The target is an acyl carrier protein from Streptomyces, and the sequence used here may be one domain of it. The binder is a nanobody (VHH) of 120 residues.

Target sequence: MDDSIAAVVRATVAEVLEVEPGDIADDDLLLGLPCGDSLRLLQIVVLVEERTGAELFEEDLLMARTVGDLAKLAQGVPI

Starting nanobody: QVQLQESGGGLVQAGGSLRLSCAASGSISSNWAAGWYRQAPGKEREFVAGIDFNDNTLYADSVKGRFTISRDNDTVYLQMNSLKPEDTAVYYCAALEVLGGSSSSEGFYWGQGTQVTVSS

Folding the sequences together gives this model.
């Protein structure tokens, strides 16, 4: 079941960017959300790795532009 | 093709200081963040400190008041004071480019790590 990982990713994005989880859609650009910047995105990537156990160090992370992309990477799903 | 190289690690007694450096070989875009992470054997990797292109900084609670992150040109530094045995770890530099403009670059980079050992 991968819905718990995707929920962790959305909650982490919401937490770091200080937005409501319900205001985040999978196709939202990570840098297009409020407070989205390089430092916050770095925090999100590292927190997602800690909370999910995923390794987001891979080159596929460069291709991840949306919240949904990050969730897929955390689940081990190619994007 | 950015590569990150850490230096400045070593063995130090508790209460001592070390200064880590992270040099980038290559161009980093004007919109970037860099940070230090550490991992002790058998433990999770943990965030230590981060800095962005506007010099905004962030610190883990466990190091606030003891560590200072800074940068000069394309080099990022971590000044570590009042070191404790629990600070013993391999320290990694990481960088994230948010505007990735190069034809073959990755947007997220890690260094190879530098060992910091704090003896009691």
């Amino acid at each position: 079941m991968d819905d718990s990982i995707a929920a962790v990713v959305r909650a982490t994005v919401a937490e770091v960017l200080e937005v409501e989880p319900g205001d985040i859609a999978d196709d939202d650009l990570l840098l297009g959300l409020p407070c989205g910047d390089s430092l916050r995105l770095l925090q999100i990537v590292v927190l997602v790795e800690e909370r999910t156990g995923a390794e987001l160090f891979e080159e596929d992370l460069l291709m991840a532009r949306t919240v949904g992309d990050l969730a897929k990477l955390a689940q081990g799903v190619p994007i | 093709q950015v590569q990150l190289q850490e230096s400045g690690g070593g063995l130090v007694q508790a209460g001592g200081s070390l200064r880590l450096s992270c040099a980038a070989s290559g161009s980093i875009s004007s919109n970037w963040a860099a940070g230090w992470y550490r991992q002790a054997p058998g433990k999770e990797r943990e965030f230590v400190a981060g800095i962005d292109f506007n010099d905004n900084t962030l610190y883990a609670d466990s190091v606030k008041g003891r560590f200072t992150i800074s940068r000069d040109n394309d080099t990022v530094y971590l000044q570590m004071n009042s070191l404790k045995p629990e600070d013993t770890a391999v320290y990694y530099c990481a960088a994230l480019e948010v505007l990735g403009g190069s034809s073959s670059s990755e947007g997220f980079y890690w260094g190879q790590g530098t060992q910091v050992t704090v003896s009691s």

The site on the target comprises helical residues (Leu30, Leu31, Ser38 to Gln43, Val45, Val46 and Glu50), a strand from Leu61 to Ala64, and the loop residues Asp37, Phe57, Asp60 and Arg65. Numbering is sequential along each chain and follows no antibody scheme.

All structures and outcomes below are computed predictions, plausible but unverified by measurement. Each variant is built from and compared with the baseline, the best design up to that point. The first baseline is the starting nanobody, whose position on the target is uncertain.

## Variant 1: G35R

G35R, in CDR1, probably makes a worse binder. It replaces glycine with a long, positively charged side chain. Neither design can be placed reliably on the target, so no contact explains the decline, and the edit is dropped.

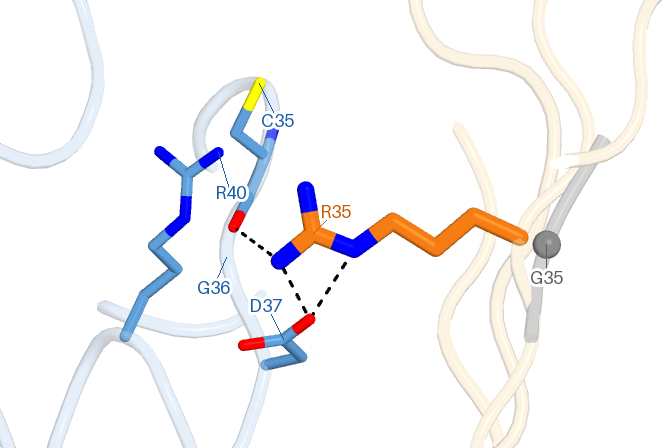
G35R near target Cys35, Gly36, Asp37 and Arg40, with the old binder overlaid on the new pose (old side chain gray, new one orange, target residues blue). In every panel, a dashed line is a polar contact in that particular model; the discussion ignores those that don't recur across predictions.

## Variant 2: N31T

Set against the baseline, the N31T variant is predicted to bind about the same. This CDR1 edit trades one small polar side chain for another, and the binding mode remains unresolved. The binder keeps Asn31.

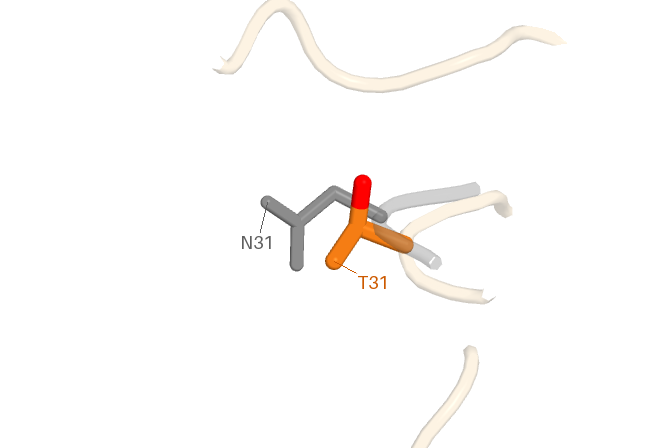
N31T, with the old binder overlaid on the new pose and no target residue near enough to draw.

## Variant 3: G35K, D52R, E106G

With G35K in CDR1, D52R in CDR2 and E106G in CDR3, predicted binding goes down. Together the edits add two basic side chains and remove two acidic ones. Extra positive charge might seem to suit an acidic target, but no dependable pose emerges. The loss cannot be assigned to any one edit, and none is kept.

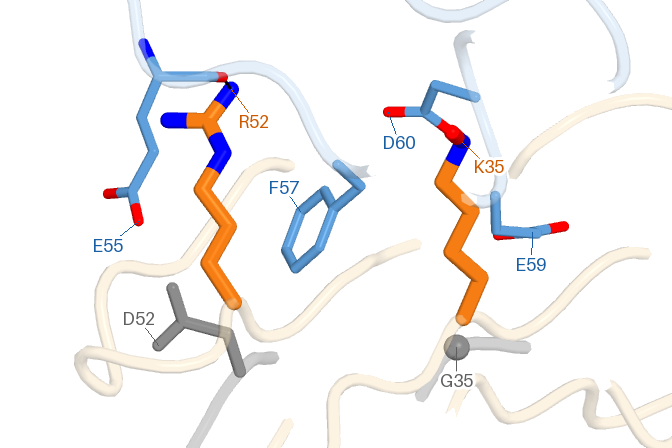
D52R and G35K with target Glu55, Phe57, Glu59 and Asp60, the old binder overlaid on the new pose.

## Variant 4: G50T, F53Y, L96K

For G50T and F53Y in CDR2, combined with L96K in CDR3, the predicted direction of binding is downward. All three make the binder more polar, and the last puts a charge in place of a hydrophobic side chain. The placement is still too uncertain to show which matters, and the baseline stands.

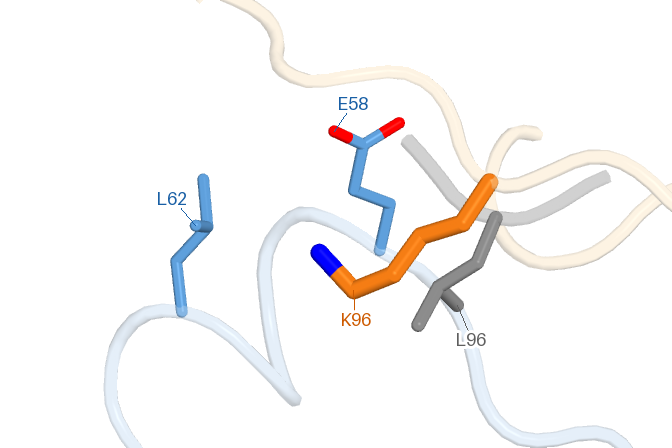
L96K with target Glu58 and Leu62, the old binder overlaid on the new pose.

## Variant 5: G50N, D52E, T57H

The CDR2 edits G50N, D52E and T57H probably give a poorer binder. Each enlarges a side chain, adding an amide, a longer acid and an imidazole ring, respectively. Without a trustworthy pose the cause is unknown, and the set is discarded.

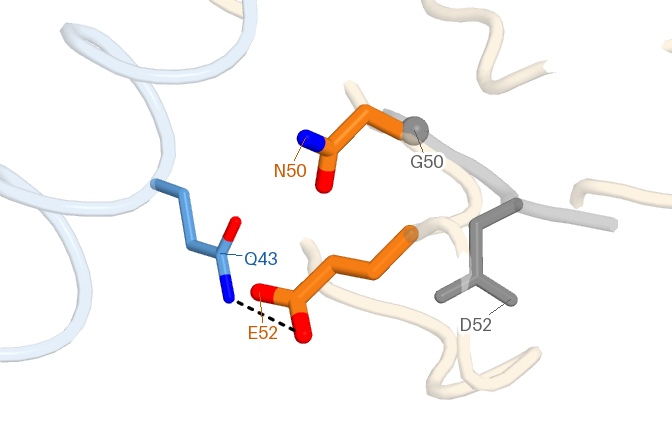
D52E and G50N with target Gln43, the old binder overlaid on the new pose.

## Variant 6: S104G

Compared with the baseline, the S104G variant is predicted to bind tighter. The nanobody now takes up a defined position, in which Gly104 of CDR3 only grazes target Leu62 and Arg65. So light a contact is unlikely to account for the gain. Glycine allows backbone angles that serine disfavors, and may let the loop settle against the target. This variant becomes the baseline.

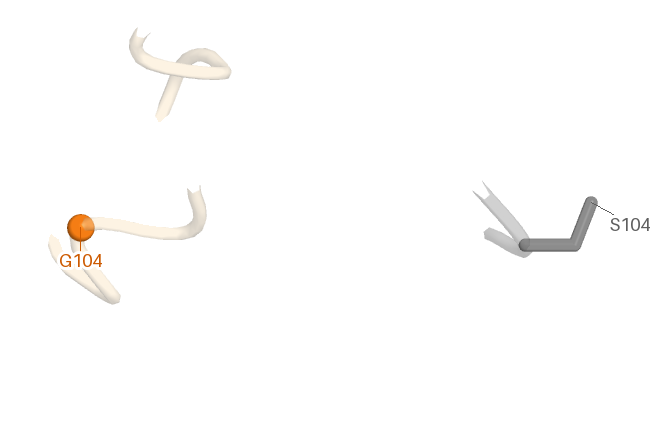
S104G, with the old binder overlaid on the new pose and no target residue within drawing range.

## Variant 7: A33V, G50S, Y109G

With A33V in CDR1, G50S in CDR2 and Y109G in CDR3, predicted binding stays about level. Binder Val33 rests against target Ser38, Leu39 and Leu42, as the alanine does. Ser50 adds a faint contact with target Leu42 to the one glycine makes with Leu39, and position 109 has no persistent partner in either design.

Target Ser38 loses its hydrogen bonds from binder Asn31 and the Trp32 backbone but gains one from Asp52, which also meets target Leu39. These shifts may offset one another. The edits are not retained.

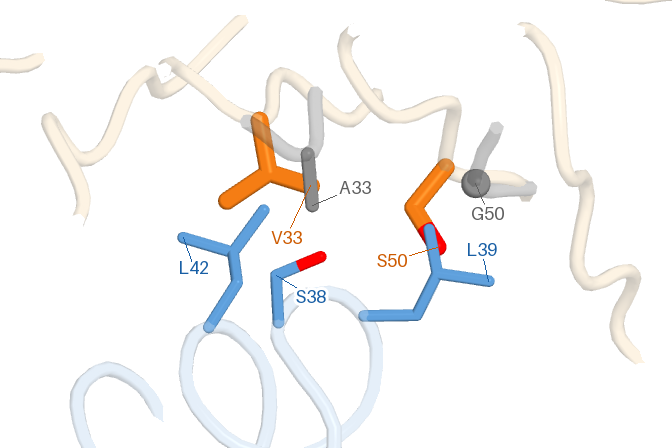
A33V and G50S with target Ser38, Leu39 and Leu42.

## Variant 8: F108L

For F108L in CDR3, the model gives binding no clear direction. Binder Phe108 lies on a hydrophobic patch formed by target Leu42, Val45, Val46 and Phe57, whereas the smaller leucine reaches only the valines. Binder Asp52 gains contact with target Leu39, and the Trp32 backbone loses its hydrogen bond to target Ser38. Partial nonpolar coverage appears sufficient in this background, but brings no advantage, so Phe108 stays.

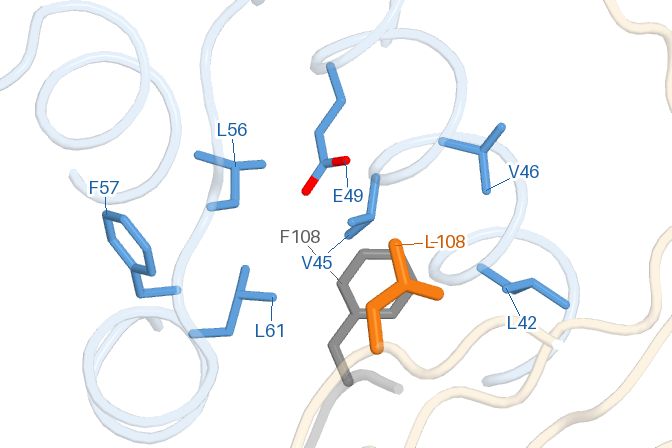
F108L with target Leu42, Val45, Val46, Phe57 and neighboring residues.

## Variant 9: E106Y

E106Y, also in CDR3, probably makes a better binder. The glutamate only brushes target Leu41, Leu62 and Ala64, and its charge is poorly matched to these nonpolar side chains. Tyrosine nestles against target Leu31, Leu41 and Leu61, while binder Leu96 gains contact with target Ser38. The likely benefit is that an aromatic ring covers a cluster of leucines that the carboxylate cannot favorably bury. The edit joins S104G in the baseline.

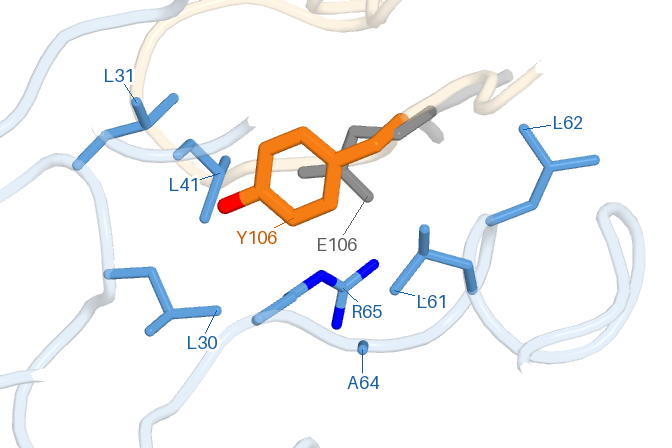
E106Y with target Leu31, Leu41, Leu61, Leu62 and neighboring residues.

## Variant 10: Y109F

The Y109F variant and the baseline are expected to bind about equally. Either ring at this CDR3 position leans on target Glu58, which suggests that the tyrosine hydroxyl contributes little here. The binder keeps Tyr109.

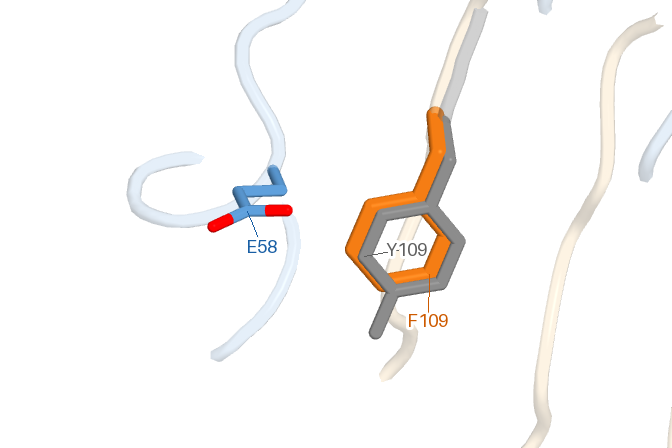
Y109F beside target Glu58.

## Variant 11: F108D

With F108D, predicted binding falls steeply. In the current baseline, binder Phe108 contacts target Leu42, Val45, Val46, Glu49 and Leu61. Aspartate keeps only Leu61 and brings its negative charge near that of Glu49, which also loses its hydrogen bond with binder Trp110.

New contacts elsewhere do not compensate, among them backbone hydrogen bonds from binder Arg45 to target Glu50 and from binder Ser103 to target Arg65. Since leucine is tolerated in variant 8, the penalty probably reflects lost hydrophobic cover and charge repulsion more than the absence of a ring. The edit is rejected.

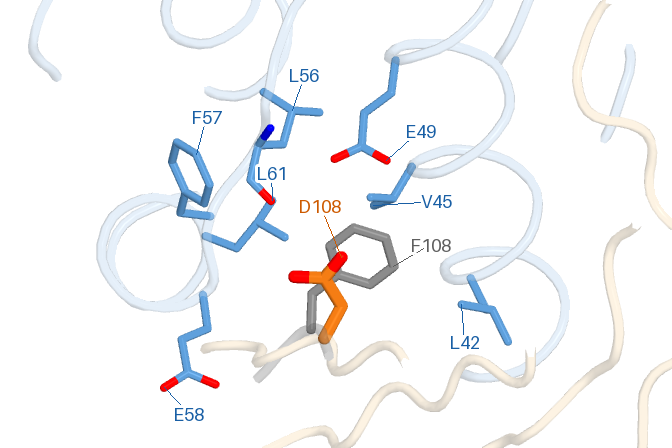
F108D with target Leu42, Val45, Glu49, Leu61 and neighboring residues.

## Variant 12: L96H

For L96H in CDR3, the predicted trend in binding is sharply downward. Binder Leu96 sits against Ser38, Leu41 and Leu42 on the target helix, and with histidine the nanobody no longer has a well-defined position. A flat, polar imidazole is presumably a poor substitute for an aliphatic side chain beside these leucines. The decline in variant 4, which includes L96K, is consistent with this reading but does not isolate it. Leu96 is retained.

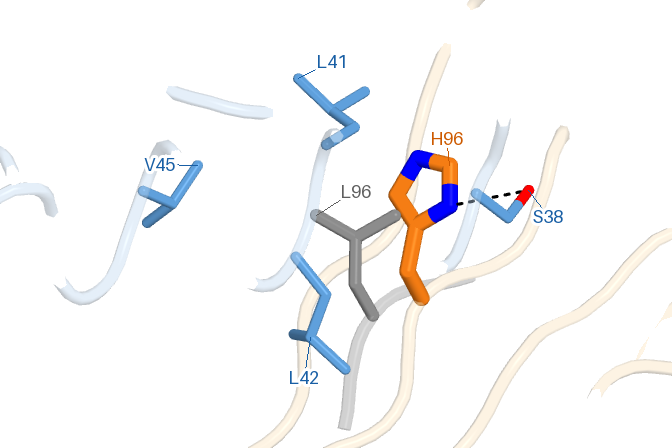
L96H with target Ser38, Leu41, Leu42 and Val45.

## Variant 13: G100S, G107S, F108L

The CDR3 edits G100S, G107S and F108L probably yield a worse binder. Position 100 makes no lasting contact as either residue. Ser107 meets target Glu58, whereas the glycine skims Leu62, and Leu108 only glances off target Leu42, Val45 and Leu61. Binder Tyr106 loses target Leu31, and binder Trp110 loses its hydrogen bond to target Glu49.

The loop seems less well seated overall. F108L alone is neutral on an earlier baseline, so the cost could come from the serines, the changed background or the combination. None of the edits is carried forward.

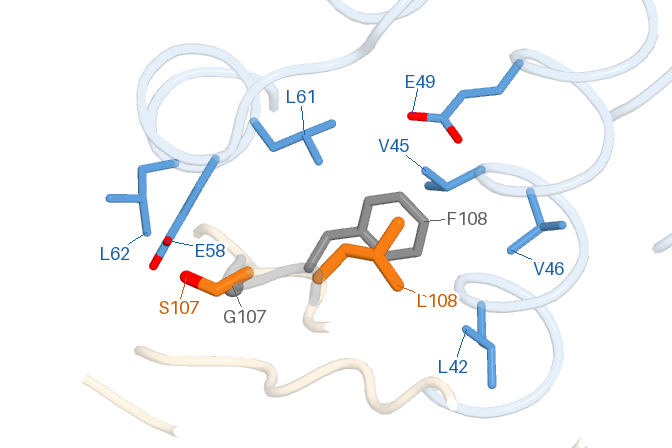
F108L and G107S with target Leu42, Val45, Glu58, Leu61, Leu62 and neighboring residues.

## Variant 14: F53W

Relative to the baseline, the F53W variant is predicted to bind much the same. Both aromatic side chains at this CDR2 position make only marginal contact with target Ser38. The larger ring apparently finds no additional surface to cover, and Phe53 stays.

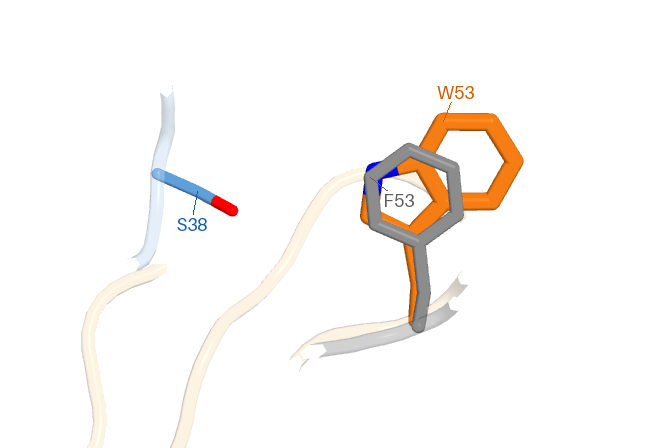
F53W beside target Ser38.

## Variant 15: W32L

With W32L in CDR1, modelled binding goes down. The backbone of binder Trp32 forms a hydrogen bond to target Ser38, while Leu32 has no consistent contact with the target. Ser38 also loses its hydrogen bond with binder Asn31 and its contact with Leu96. Leucine offers the same backbone groups, so the effect is probably indirect, perhaps through the way tryptophan supports the loop. The edit is dropped.

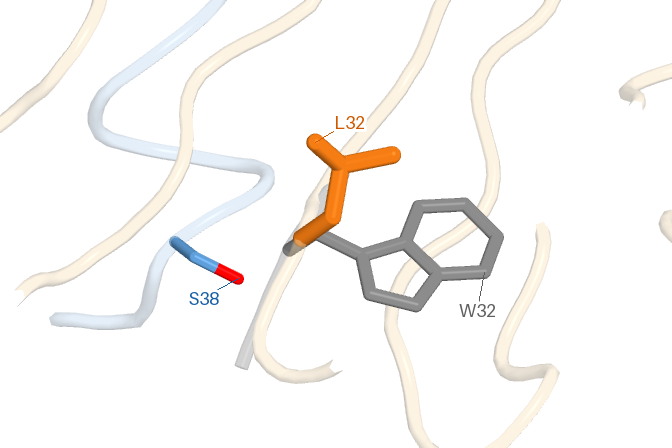
W32L beside target Ser38.

## Variant 16: A34V, V98I, S105V

For A34V in CDR1, together with V98I and S105V in CDR3, the predicted direction of binding is upward. Val34, like the alanine, lies at the fringe of target Leu39 and Leu42. The longer Ile98 keeps the valine's contact with target Leu31 and extends to Ser38. Val105 gives up the serine's hydrogen bond to the backbone of target Leu62 and lightly meets Leu62 and Met63.

Elsewhere, the binder's Ser102 backbone gains a hydrogen bond to target Arg65, its Gly104 pairs backbone to backbone with target Ala64, and its Tyr106 adds contact with target Leu62. Binder Ala33 loses target Leu42, and Phe108 loses target Glu49 and Leu61. A closer fit of CDR3 along the target strand may explain the gain, although no single edit can be credited. All three enter the baseline.

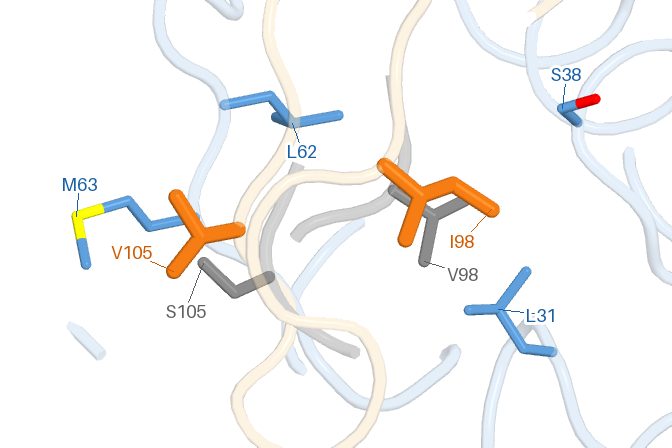
V98I and S105V with target Leu31, Ser38, Leu62 and Met63.

## Variant 17: W32E

W32E probably makes a much worse binder. The backbone hydrogen bond from this CDR1 position to target Ser38 gives way to a slight touch. Farther off, binder Phe108 and Tyr109 lose their backbone pairing and side-chain contact, respectively, with target Asp60.

Binder Asp52 is no longer close to the similarly charged target Asp37, and new contacts form with target Leu39, Glu49 and Glu50, but these do not make up the loss. Such widespread changes suggest that the whole nanobody shifts. Trp32 is kept.

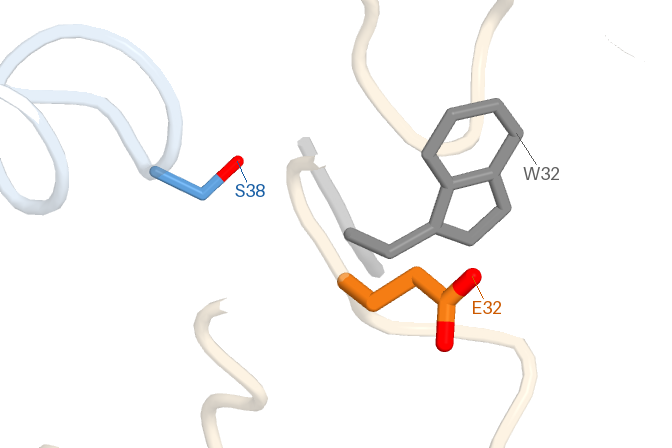
W32E beside target Ser38.

## Variant 18: W32D

Against the baseline, the W32D variant is predicted to bind more weakly, though the drop is smaller than with glutamate. Asp32 preserves the backbone hydrogen bond to target Ser38. Binder Leu96 nevertheless loses contact with that serine, and binder Ser102 and Gly104 lose their hydrogen bonds to target Arg65 and Ala64. Added contacts with target Leu42 and Phe57 do not offset this.

The backbone bond at position 32 is thus not enough. Leucine, glutamate and aspartate all fall short, which suggests a shaping role for the bulky tryptophan ring. The baseline is unchanged.

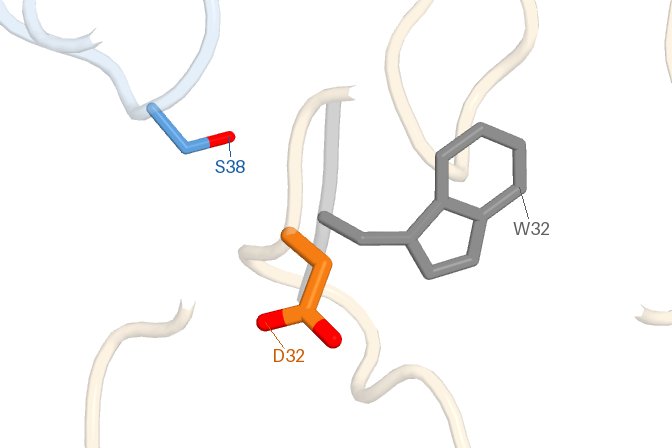
W32D beside target Ser38.

## Variant 19: Y109M

With Y109M in CDR3, predicted binding declines. Binder Tyr109 now rests on target Asp60, whereas methionine makes only a passing contact with Glu58. Binder Phe108 regains target Leu61, but the backbones of Ser102, Gly104 and Tyr106 lose their hydrogen bonds to target Arg65, Ala64 and Leu62. A rigid ring may help keep CDR3 aligned with the strand. Phenylalanine and, among other edits, glycine are tolerated on earlier baselines, so any such need may be specific to this arrangement. The edit is not adopted.

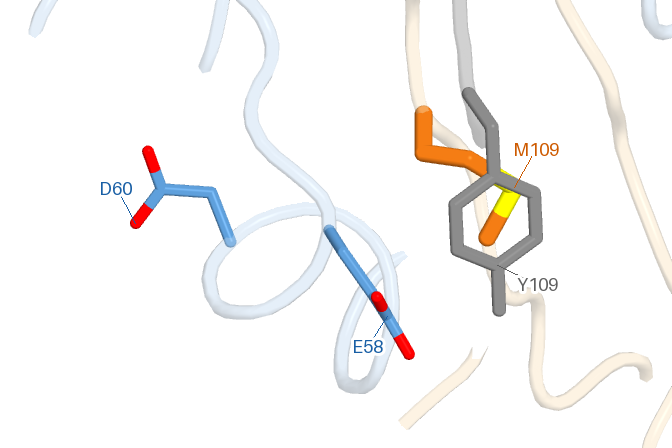
Y109M with target Glu58 and Asp60.

## Final design and target preferences

The best design is variant 16, which carries A34V, V98I, S104G, S105V and E106Y. It is predicted to bind far better than the starting nanobody, with moderate confidence in the modelled interface.

Final sequence: QVQLQESGGGLVQAGGSLRLSCAASGSISSNWAVGWYRQAPGKEREFVAGIDFNDNTLYADSVKGRFTISRDNDTVYLQMNSLKPEDTAVYYCAALEILGGSSGVYGFYWGQGTQVTVSS

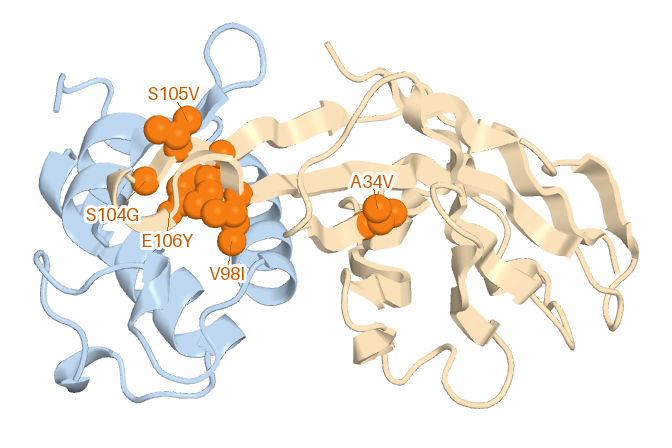
The whole final complex, with the target pale blue, the binder pale orange and the side chains that differ from the start as orange spheres.

The predictions favor a binder whose CDR3 covers the target's hydrophobic surface. Position 106 suits tyrosine, against target Leu31, Leu41 and Leu62. Position 96 suits leucine, beside target Leu41 and Leu42, with the aliphatic Ile98 reaching target Leu31 and Ser38. Position 108 calls for a large nonpolar side chain over target Leu42, Val45, Val46 and Phe57, and the binder's framework residues Tyr37 and Trp110 add cover at Val46.

The predictions also favor backbone hydrogen bonding along the target strand and its flanks, joining binder Ser102, Gly104, Tyr106 and Phe108 to target Arg65, Ala64, Leu62 and Asp60, respectively. Glycine at 104 and an aromatic ring at 109 appear to support this arrangement. In CDR1, tryptophan is preferred at 32, where its backbone bonds to target Ser38, while the adjacent Ala33 meets target Ser38 and Leu39. Binder Asp52 remains near target Asp37, a possible repulsion that no variant tests in isolation.

The changes the predictions most disfavor are an acid at binder position 108, histidine at 96 and replacement of Trp32 with a smaller residue, especially glutamate.